# An antibody Fv against a strand-and-helix site on a STAS/SEC14 domain

This site on a STAS/SEC14 domain-containing protein from Flavobacteriaceae posed a mixed chemical problem. A strand offered backbone hydrogen-bonding groups, a nearby helix offered nonpolar side chains, and both carried charges that would be costly to strip of water without a partner.

Target sequence: MTALDTTHTLIKAYELDFGYIEIYPKFAIGVINDSIDLSLENLSDLTSIADMHFRNKDFAYISLRKNSYAINPVLYNYIREIDNLTKMAIVSDKELYKHNFKIEKYFYGKEMKFFKSIESAVEWVID

Starting Fv: VH: QITLKESGPTLVKPTQTLTLTCTVSGFDLDSYVLHWIRQPPGKALEWLGVILGPTPLGYNAAFMSRLTITKDNSKNQVVLTMNNMDPVDTATYYCAREDGDNFGVDYWGQGTLVTVSS VL: DIQMTQSPSSLSASVGDRVTITCKASQDISKSVAWYQQKPGKAPKLLIYDASKLETGVPDRFSGSGYGTDFTFTISSLQPEDIATYFCQQGLYTRFTFGQGTKLEIK

Backbone model:
Amino acid sequence: MTALDTTHTLIKAYELDFGYIEIYPKFAIGVINDSIDLSLENLSDLTSIADMHFRNKDFAYISLRKNSYAINPVLYNYIREIDNLTKMAIVSDKELYKHNFKIEKYFYGKEMKFFKSIESAVEWVID
Amino acid sequence: QITLKESGPTLVKPTQTLTLTCTVSGFDLDSYVLHWIRQPPGKALEWLGVILGPTPLGYNAAFMSRLTITKDNSKNQVVLTMNNMDPVDTATYYCAREDGDNFGVDYWGQGTLVTVSS
Amino acid sequence: DIQMTQSPSSLSASVGDRVTITCKASQDISKSVAWYQQKPGKAPKLLIYDASKLETGVPDRFSGSGYGTDFTFTISSLQPEDIATYFCQQGLYTRFTFGQGTKLEIK
């Protein structure tokens, strides 16, 4: 199942034990499974995928929040050190997640925006 | 020079556990996707599972109750363990490297035929 | 799982003939098809990736095309050394699926 229509060239899709990642030429979209407590080991798998696909070029990440899961905000200490990750988008149609977004943005401390639709997030990350 | 080589037993008995080792050289295991794929005699290739990073990325649902894939970077090895072998599991087993830029297995091991027979 | 339906299952042709093999994917896989040659007793060899791109060192009589669900592999002028089984493979998802293969024989 793909998050975007055929006007965006999907490069690769990864079905992981903890989630699902789609790779596009300039950005990736991630969906984490319900009830996952994201670990450093999970983050290591994600960064390995990103390194393989975005070697020495800038990319953006879109977190598509379809499921209920927890992220320890301290993980953003590690994510922020990914130098070529230049934009992060959080996508949810649920108002509850706006509060969580403010907390995550505080810990991340880099360019991050909240969107209600995947289409608007994509427009922003490719702009 | 990039190489992958499968090693392990060529004959196992039904119900036994198969352990195959893929030894690689010429590239960093943490930077590439490694697959296990098998081919029963005269039949199509069957994907078994894949690993990138410290944890397996996924297993074929038909085999996942019996499969474990592990990696040891210090030995340049990826190990397949498959429990409860049956004669239908007779196949040539390959390890294979996928390049992240170009969909496809750019390097295959030579394969090892595993026969499951009493 | 994405099914890759390959046809024909076997093919007999003469040296110099143009040979065409097709694969149909059960769902849209963009351009994410690879084609392999496998000779008896050997591992598969990558010929074509991304539906149409020729792997380094592969003769240019081999070609591929397609997008979405319908993909074609062509040998423009069959040579004696091309006797082999040919497979398509979807690589969009990490759980690869393969066509059942086309056994190519020379008359």

All structures and binding outcomes described here were predicted by computation, not measured. Binder residues are labelled heavy or light, and residues with neither label belong to the target. Numbering runs sequentially along each chain and follows no antibody scheme. Each mutant was built from and compared with the baseline, the best design up to that point.

## CDR-L3 at the strand and the heavy-chain loops

Light L92K, in CDR-L3, was predicted to make binding weaker. The leucine had lain against L10 and K12 while its backbone hydrogen-bonded to that of A13, and the mutant could not be placed reliably. A positive charge beside K12 was a plausible cause.

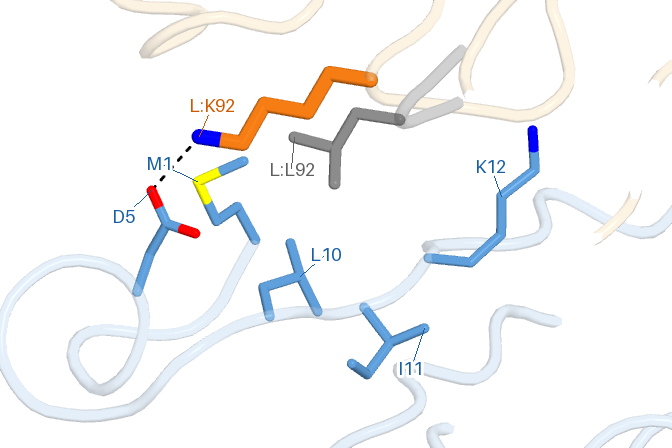
Light L92K near target L10, I11 and K12, with the old side chain in gray, the new one in orange and target residues in blue. The close-ups each come from a single predicted structure, whose polar contacts are dashed; the discussion ignores those that don't recur across predictions.

Set against the baseline, the heavy L57I mutant was inferior in predicted binding. This CDR-H2 leucine had rested on Y14 and L16, whereas isoleucine left the docking uncertain. The two are similarly hydrophobic, so branching closer to the backbone probably spoiled the fit.

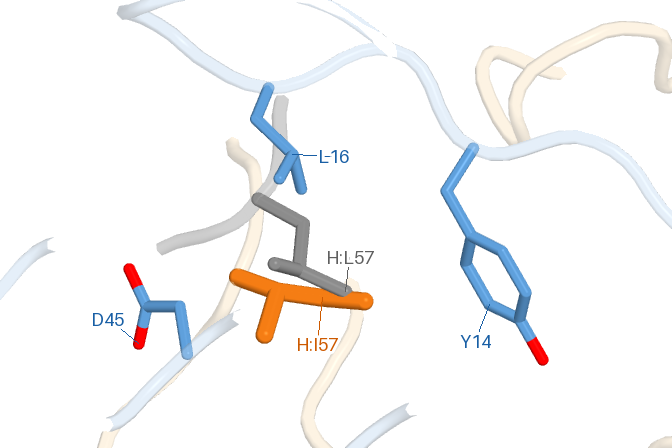
Heavy L57I beside target Y14, L16 and D45.

Bearing heavy P54Y and heavy F103I, the binder held the target with about the same modelled strength. In CDR-H2, the proline had grazed E41, S44 and D45, and tyrosine grazed only the last two. In CDR-H3, the phenylalanine's packing against I11 and K12 faded to a faint touch with isoleucine. The separate effects could have been small or offsetting, and neither mutation was kept.

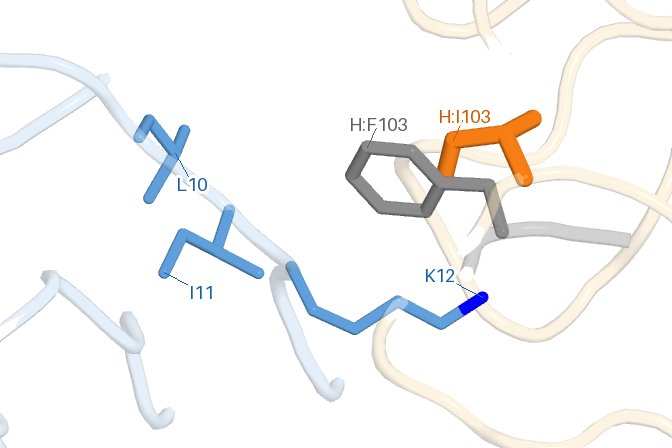
Heavy F103I with target L10, I11 and K12.

With heavy L52F in CDR-H2, engagement with the target was expected to be impaired. Leucine had fitted against S48, I49 and M52 on the helix, and no dependable arrangement emerged for phenylalanine. The rigid ring may have been too bulky for this patch despite being nonpolar.

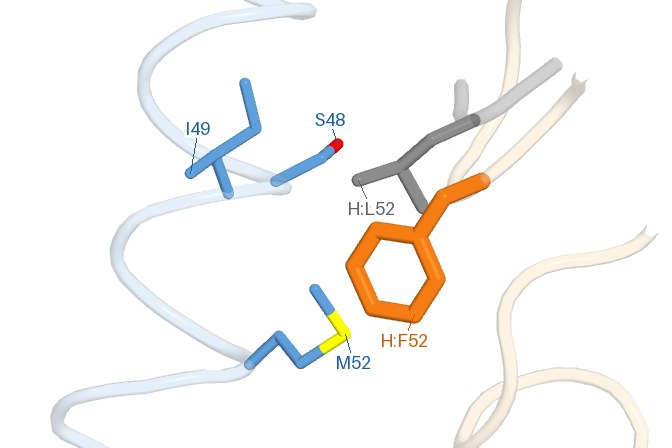
Heavy L52F facing target S48, I49 and M52.

Heavy L52W together with light T94I appeared in the prediction to impair binding. The leucine had met the helix and the CDR-L3 threonine had met Y14, but the mutant's position was unresolved. Crowding by tryptophan would agree with the phenylalanine result, although the blame could not be divided between the mutations.

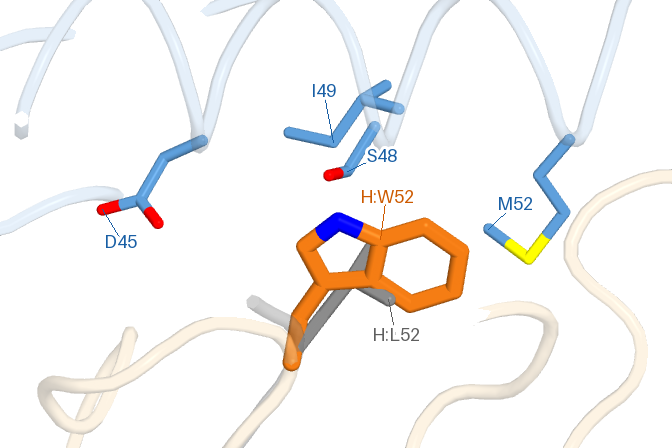
Heavy L52W laid onto the baseline pose, near target D45, S48, I49 and M52.

On the prediction for light F96I, binding became stronger, and this mutant became the baseline. The CDR-L3 phenylalanine had only brushed K12, and isoleucine made no consistent contact with the target. The contacts did not explain the gain, though an effect on how the loop sat was possible.

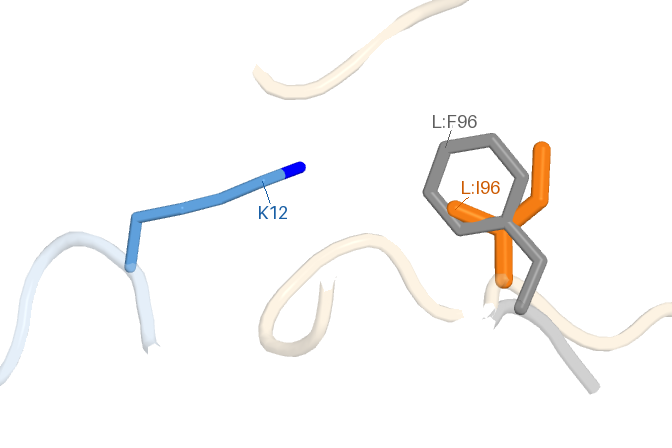
Light F96I with target K12.

The mutant combining heavy G100P and light T94G was far inferior to the baseline in computed binding. The CDR-H3 glycine had skimmed M52 and H53, while the threonine had paired with the A13 backbone and leaned on Y14. No trustworthy complex was obtained. Proline restricts a backbone and glycine loosens one, so either loop could have lost its working shape.

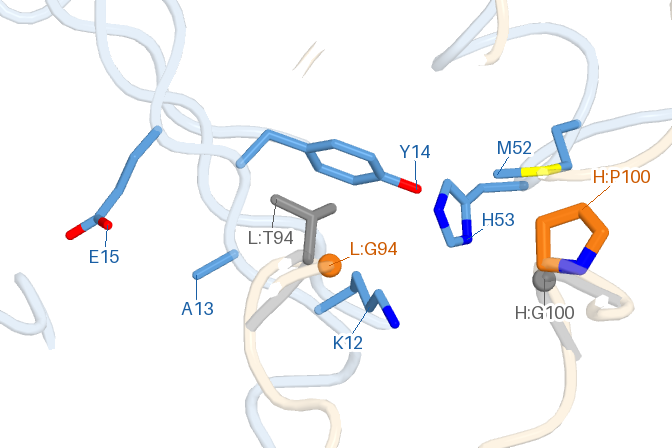
Heavy G100P and light T94G laid onto the baseline pose, with target K12 to E15, M52 and H53.

## CDR-L1 and CDR-H1

Carrying heavy D30T and light S30Y, the binder was predicted to bind more strongly, and both mutations entered the baseline. Heavy 30, in CDR-H1, had no lasting target contact before or after. In CDR-L1, serine had scarcely reached T9, whereas tyrosine spread over T9 and L10. Backbone hydrogen bonds also appeared from heavy S31 to R55 and from heavy T55 to D45. The added ring was a plausible contributor, but neither mutation was tested alone.

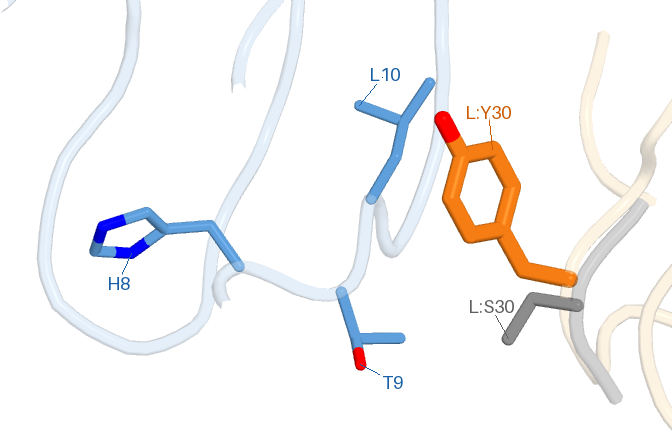
Light S30Y beside target H8, T9 and L10.

Once the binder took on heavy V33L in CDR-H1, its modelled engagement was enhanced, and the mutation was carried forward. Both side chains rested on M52. The new contacts lay elsewhere, with heavy L57 reaching D45 and I49 and light T94 reaching K12. The longer side chain may have let neighbouring loops settle more closely on the target.

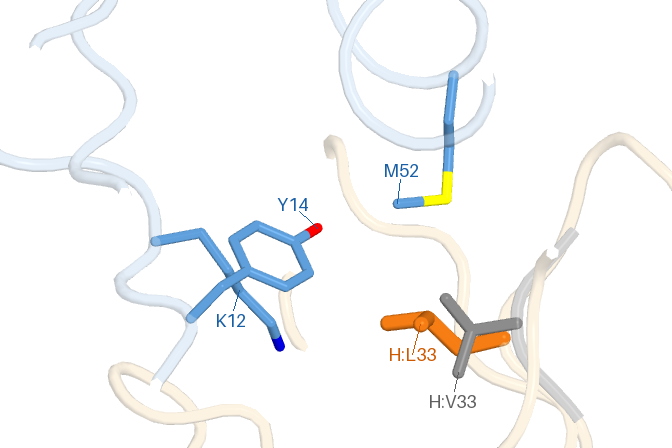
Heavy V33L with target K12, Y14 and M52.

## The light chain along the strand

Light R95Y, in CDR-L3, appeared to have little effect on predicted binding and was not kept. The arginine had formed a salt bridge with E15 in the starting design, but in this baseline it only grazed that residue, as did tyrosine. There was apparently little charge pairing left to lose.

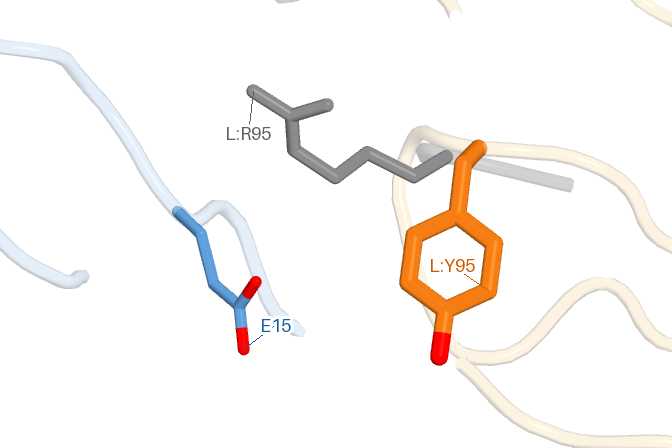
Light R95Y near target E15.

Light Y30L with light T94G was computed to make binding weaker. Leucine preserved the packing against L10. Glycine kept the backbone bond with A13 but gave up the threonine's contacts with K12 and Y14. Light G91 also lost its hydrogen bond to K12, and light Y93 came off E15. These losses suggested a slackened CDR-L3, without excluding a cost from removing the tyrosine.

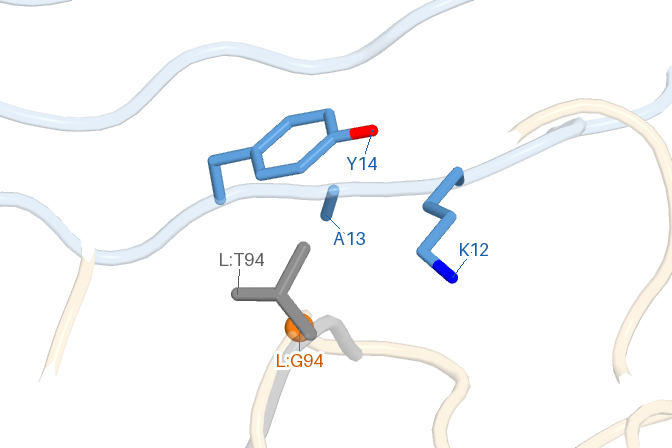
Light T94G beside target K12, A13 and Y14.

Compared with the baseline, the light R95G mutant was essentially indistinguishable in predicted binding, and the baseline stood. The marginal contact with E15 vanished, while light T94 traded its packing against K12 and Y14 for a hydrogen bond to the E15 backbone. Tolerance of both tyrosine and glycine implied that the side chain at light 95 contributed little.

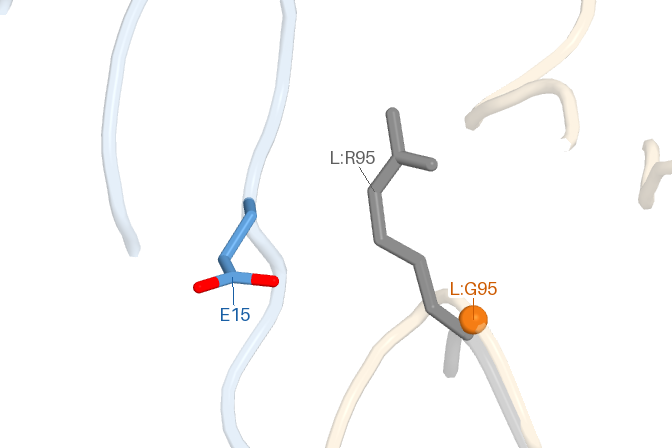
Light R95G near target E15.

## The helix face

With heavy L33R and heavy L52M, the binder was modelled as binding far less strongly. Both leucines had converged on M52, but the mutant docked differently, its arginine just reaching Y69 and N100 and its methionine lying against S68 and L96. Placing a long cation on a nonpolar patch may have disfavoured the original site, though the methionine's share was unknown.

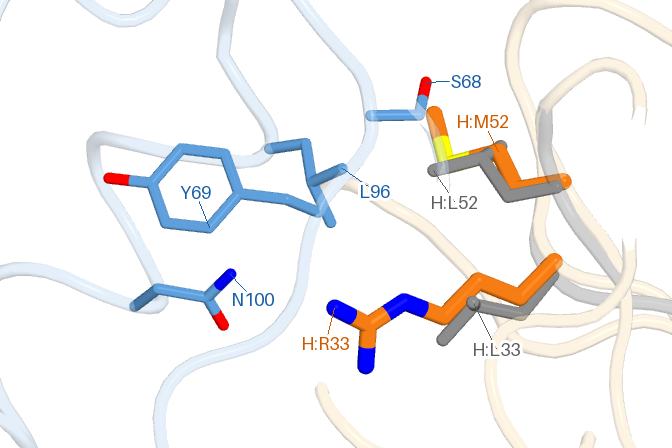
Heavy L52M and heavy L33R near target S68, Y69, L96 and N100, with the old binder laid onto the new pose.

When the binder took on heavy L52Y, its predicted engagement was severely impaired. Tyrosine still met S48 and M52 and added a hydrogen bond to D51, but it lost I49. Heavy P54 left S44 and D45, and heavy T55 left E41, although light Y30 gained T9. In line with the other aromatics tried here, the ring probably pried CDR-H2 away from the helix, at a cost the hydrogen bond did not repay.

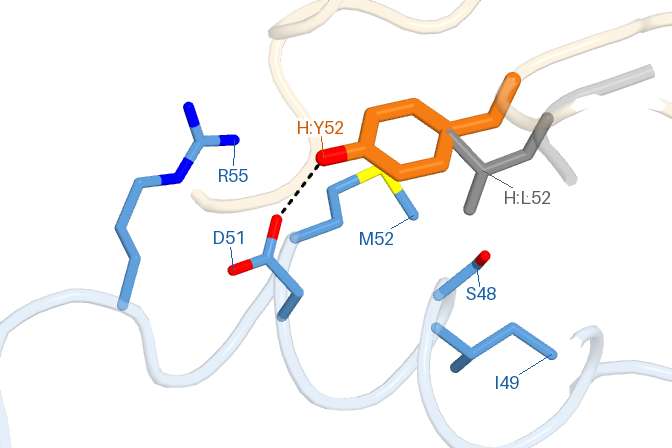
Heavy L52Y with target S48, I49, D51, M52 and R55.

## Around target K12 and D45

Light L92E appeared to impair binding in the model. Glutamate retained the leucine's contact with L10 and its backbone bond with A13. New polar contacts formed, including a salt bridge from heavy D99 to R55, but light Y93 lost its packing against E15, as did light T94 against K12 and Y14. Since lysine had also fared worse, this position seemed to prefer a nonpolar side chain to either charge.

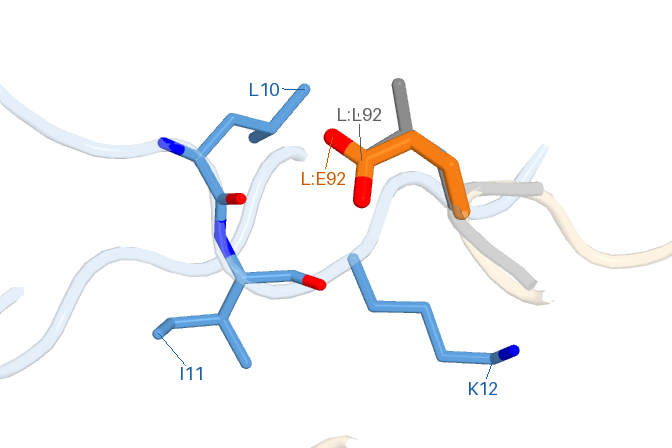
Light L92E beside target L10, I11 and K12.

Heavy L33E was predicted to weaken binding. Glutamate stayed against M52 and added a salt bridge with K12 and a hydrogen bond to Y14. The light chain gained contacts with T9 and I11, while heavy L57 lost D45 and light T94 lost K12. Taking a carboxylate out of water likely cost more than these bonds returned, especially with heavy E98 already paired to K12.

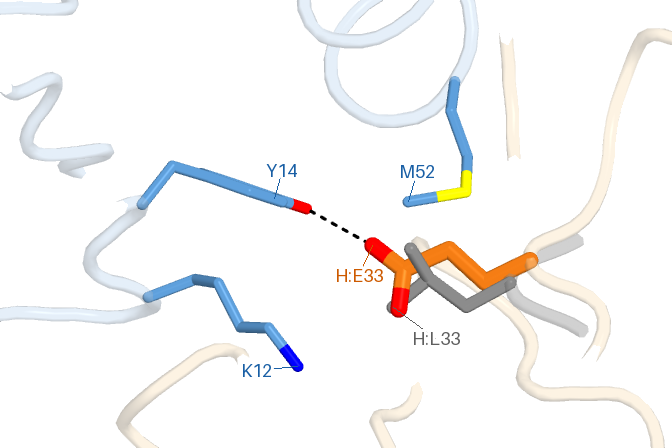
Heavy L33E with target K12, Y14 and M52.

Against the baseline, the heavy P54Q mutant was inferior in computed binding. By this stage the proline sat against E41, S44 and D45, whereas glutamine held no stable contact. Heavy T55 lost its backbone bond to D45, heavy L57 left the same residue, and light T94 left K12. A ring may suit this spot better than a flexible polar chain, since tyrosine had been tolerated, albeit in a double mutant of an earlier baseline.

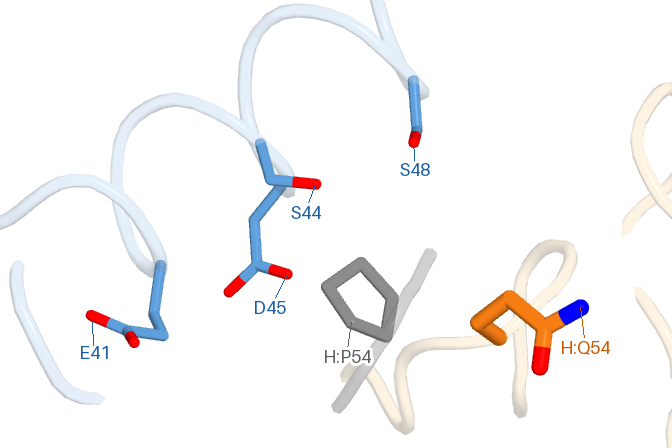
Heavy P54Q near target E41, S44, D45 and S48.

## The whole interface

The best design combined light F96I, light S30Y, heavy D30T and heavy V33L. Its complex was modelled with confidence, and its predicted binding was far better than that of the starting Fv.

Final Fv: VH: QITLKESGPTLVKPTQTLTLTCTVSGFDLTSYLLHWIRQPPGKALEWLGVILGPTPLGYNAAFMSRLTITKDNSKNQVVLTMNNMDPVDTATYYCAREDGDNFGVDYWGQGTLVTVSS VL: DIQMTQSPSSLSASVGDRVTITCKASQDIYKSVAWYQQKPGKAPKLLIYDASKLETGVPDRFSGSGYGTDFTFTISSLQPEDIATYFCQQGLYTRITFGQGTKLEIK

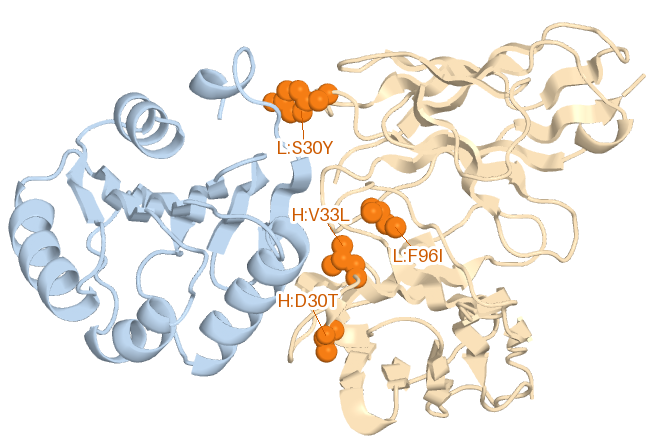
The final complex, with the target in pale blue, the binder in pale orange and side chains that differ from the start as orange spheres.

On the helix, the predictions favored closely fitting aliphatic side chains: leucine at heavy 33 against M52, at heavy 52 across S48, I49 and M52, and at heavy 57 bridging to Y14 and L16 on the strand. Heavy P54 and heavy T55 covered the region of E41 and D45, the proline by packing and the threonine by hydrogen bonding as well.

Along the strand, the favored design bonded the backbones of light L92 and light T94 to A13, with their side chains against L10, K12 and Y14, and laid light Y93 over A13 and E15. K12 was met by the carboxylate of heavy E98 and the backbone of light G91. Light Y30 covered L10 and heavy F103 covered I11, though neither was tested alone. Isoleucine was preferred to phenylalanine at light 96, and light 95 was permissive.

The predictions disfavored aromatics at heavy 52, charge at heavy 33 or light 92, isoleucine at heavy 57 and glutamine at heavy 54. Every mutant that replaced light T94 also fared worse, always with a second mutation present. Overall, they favored preserving nonpolar fit and backbone pairing over adding polar bonds at their expense.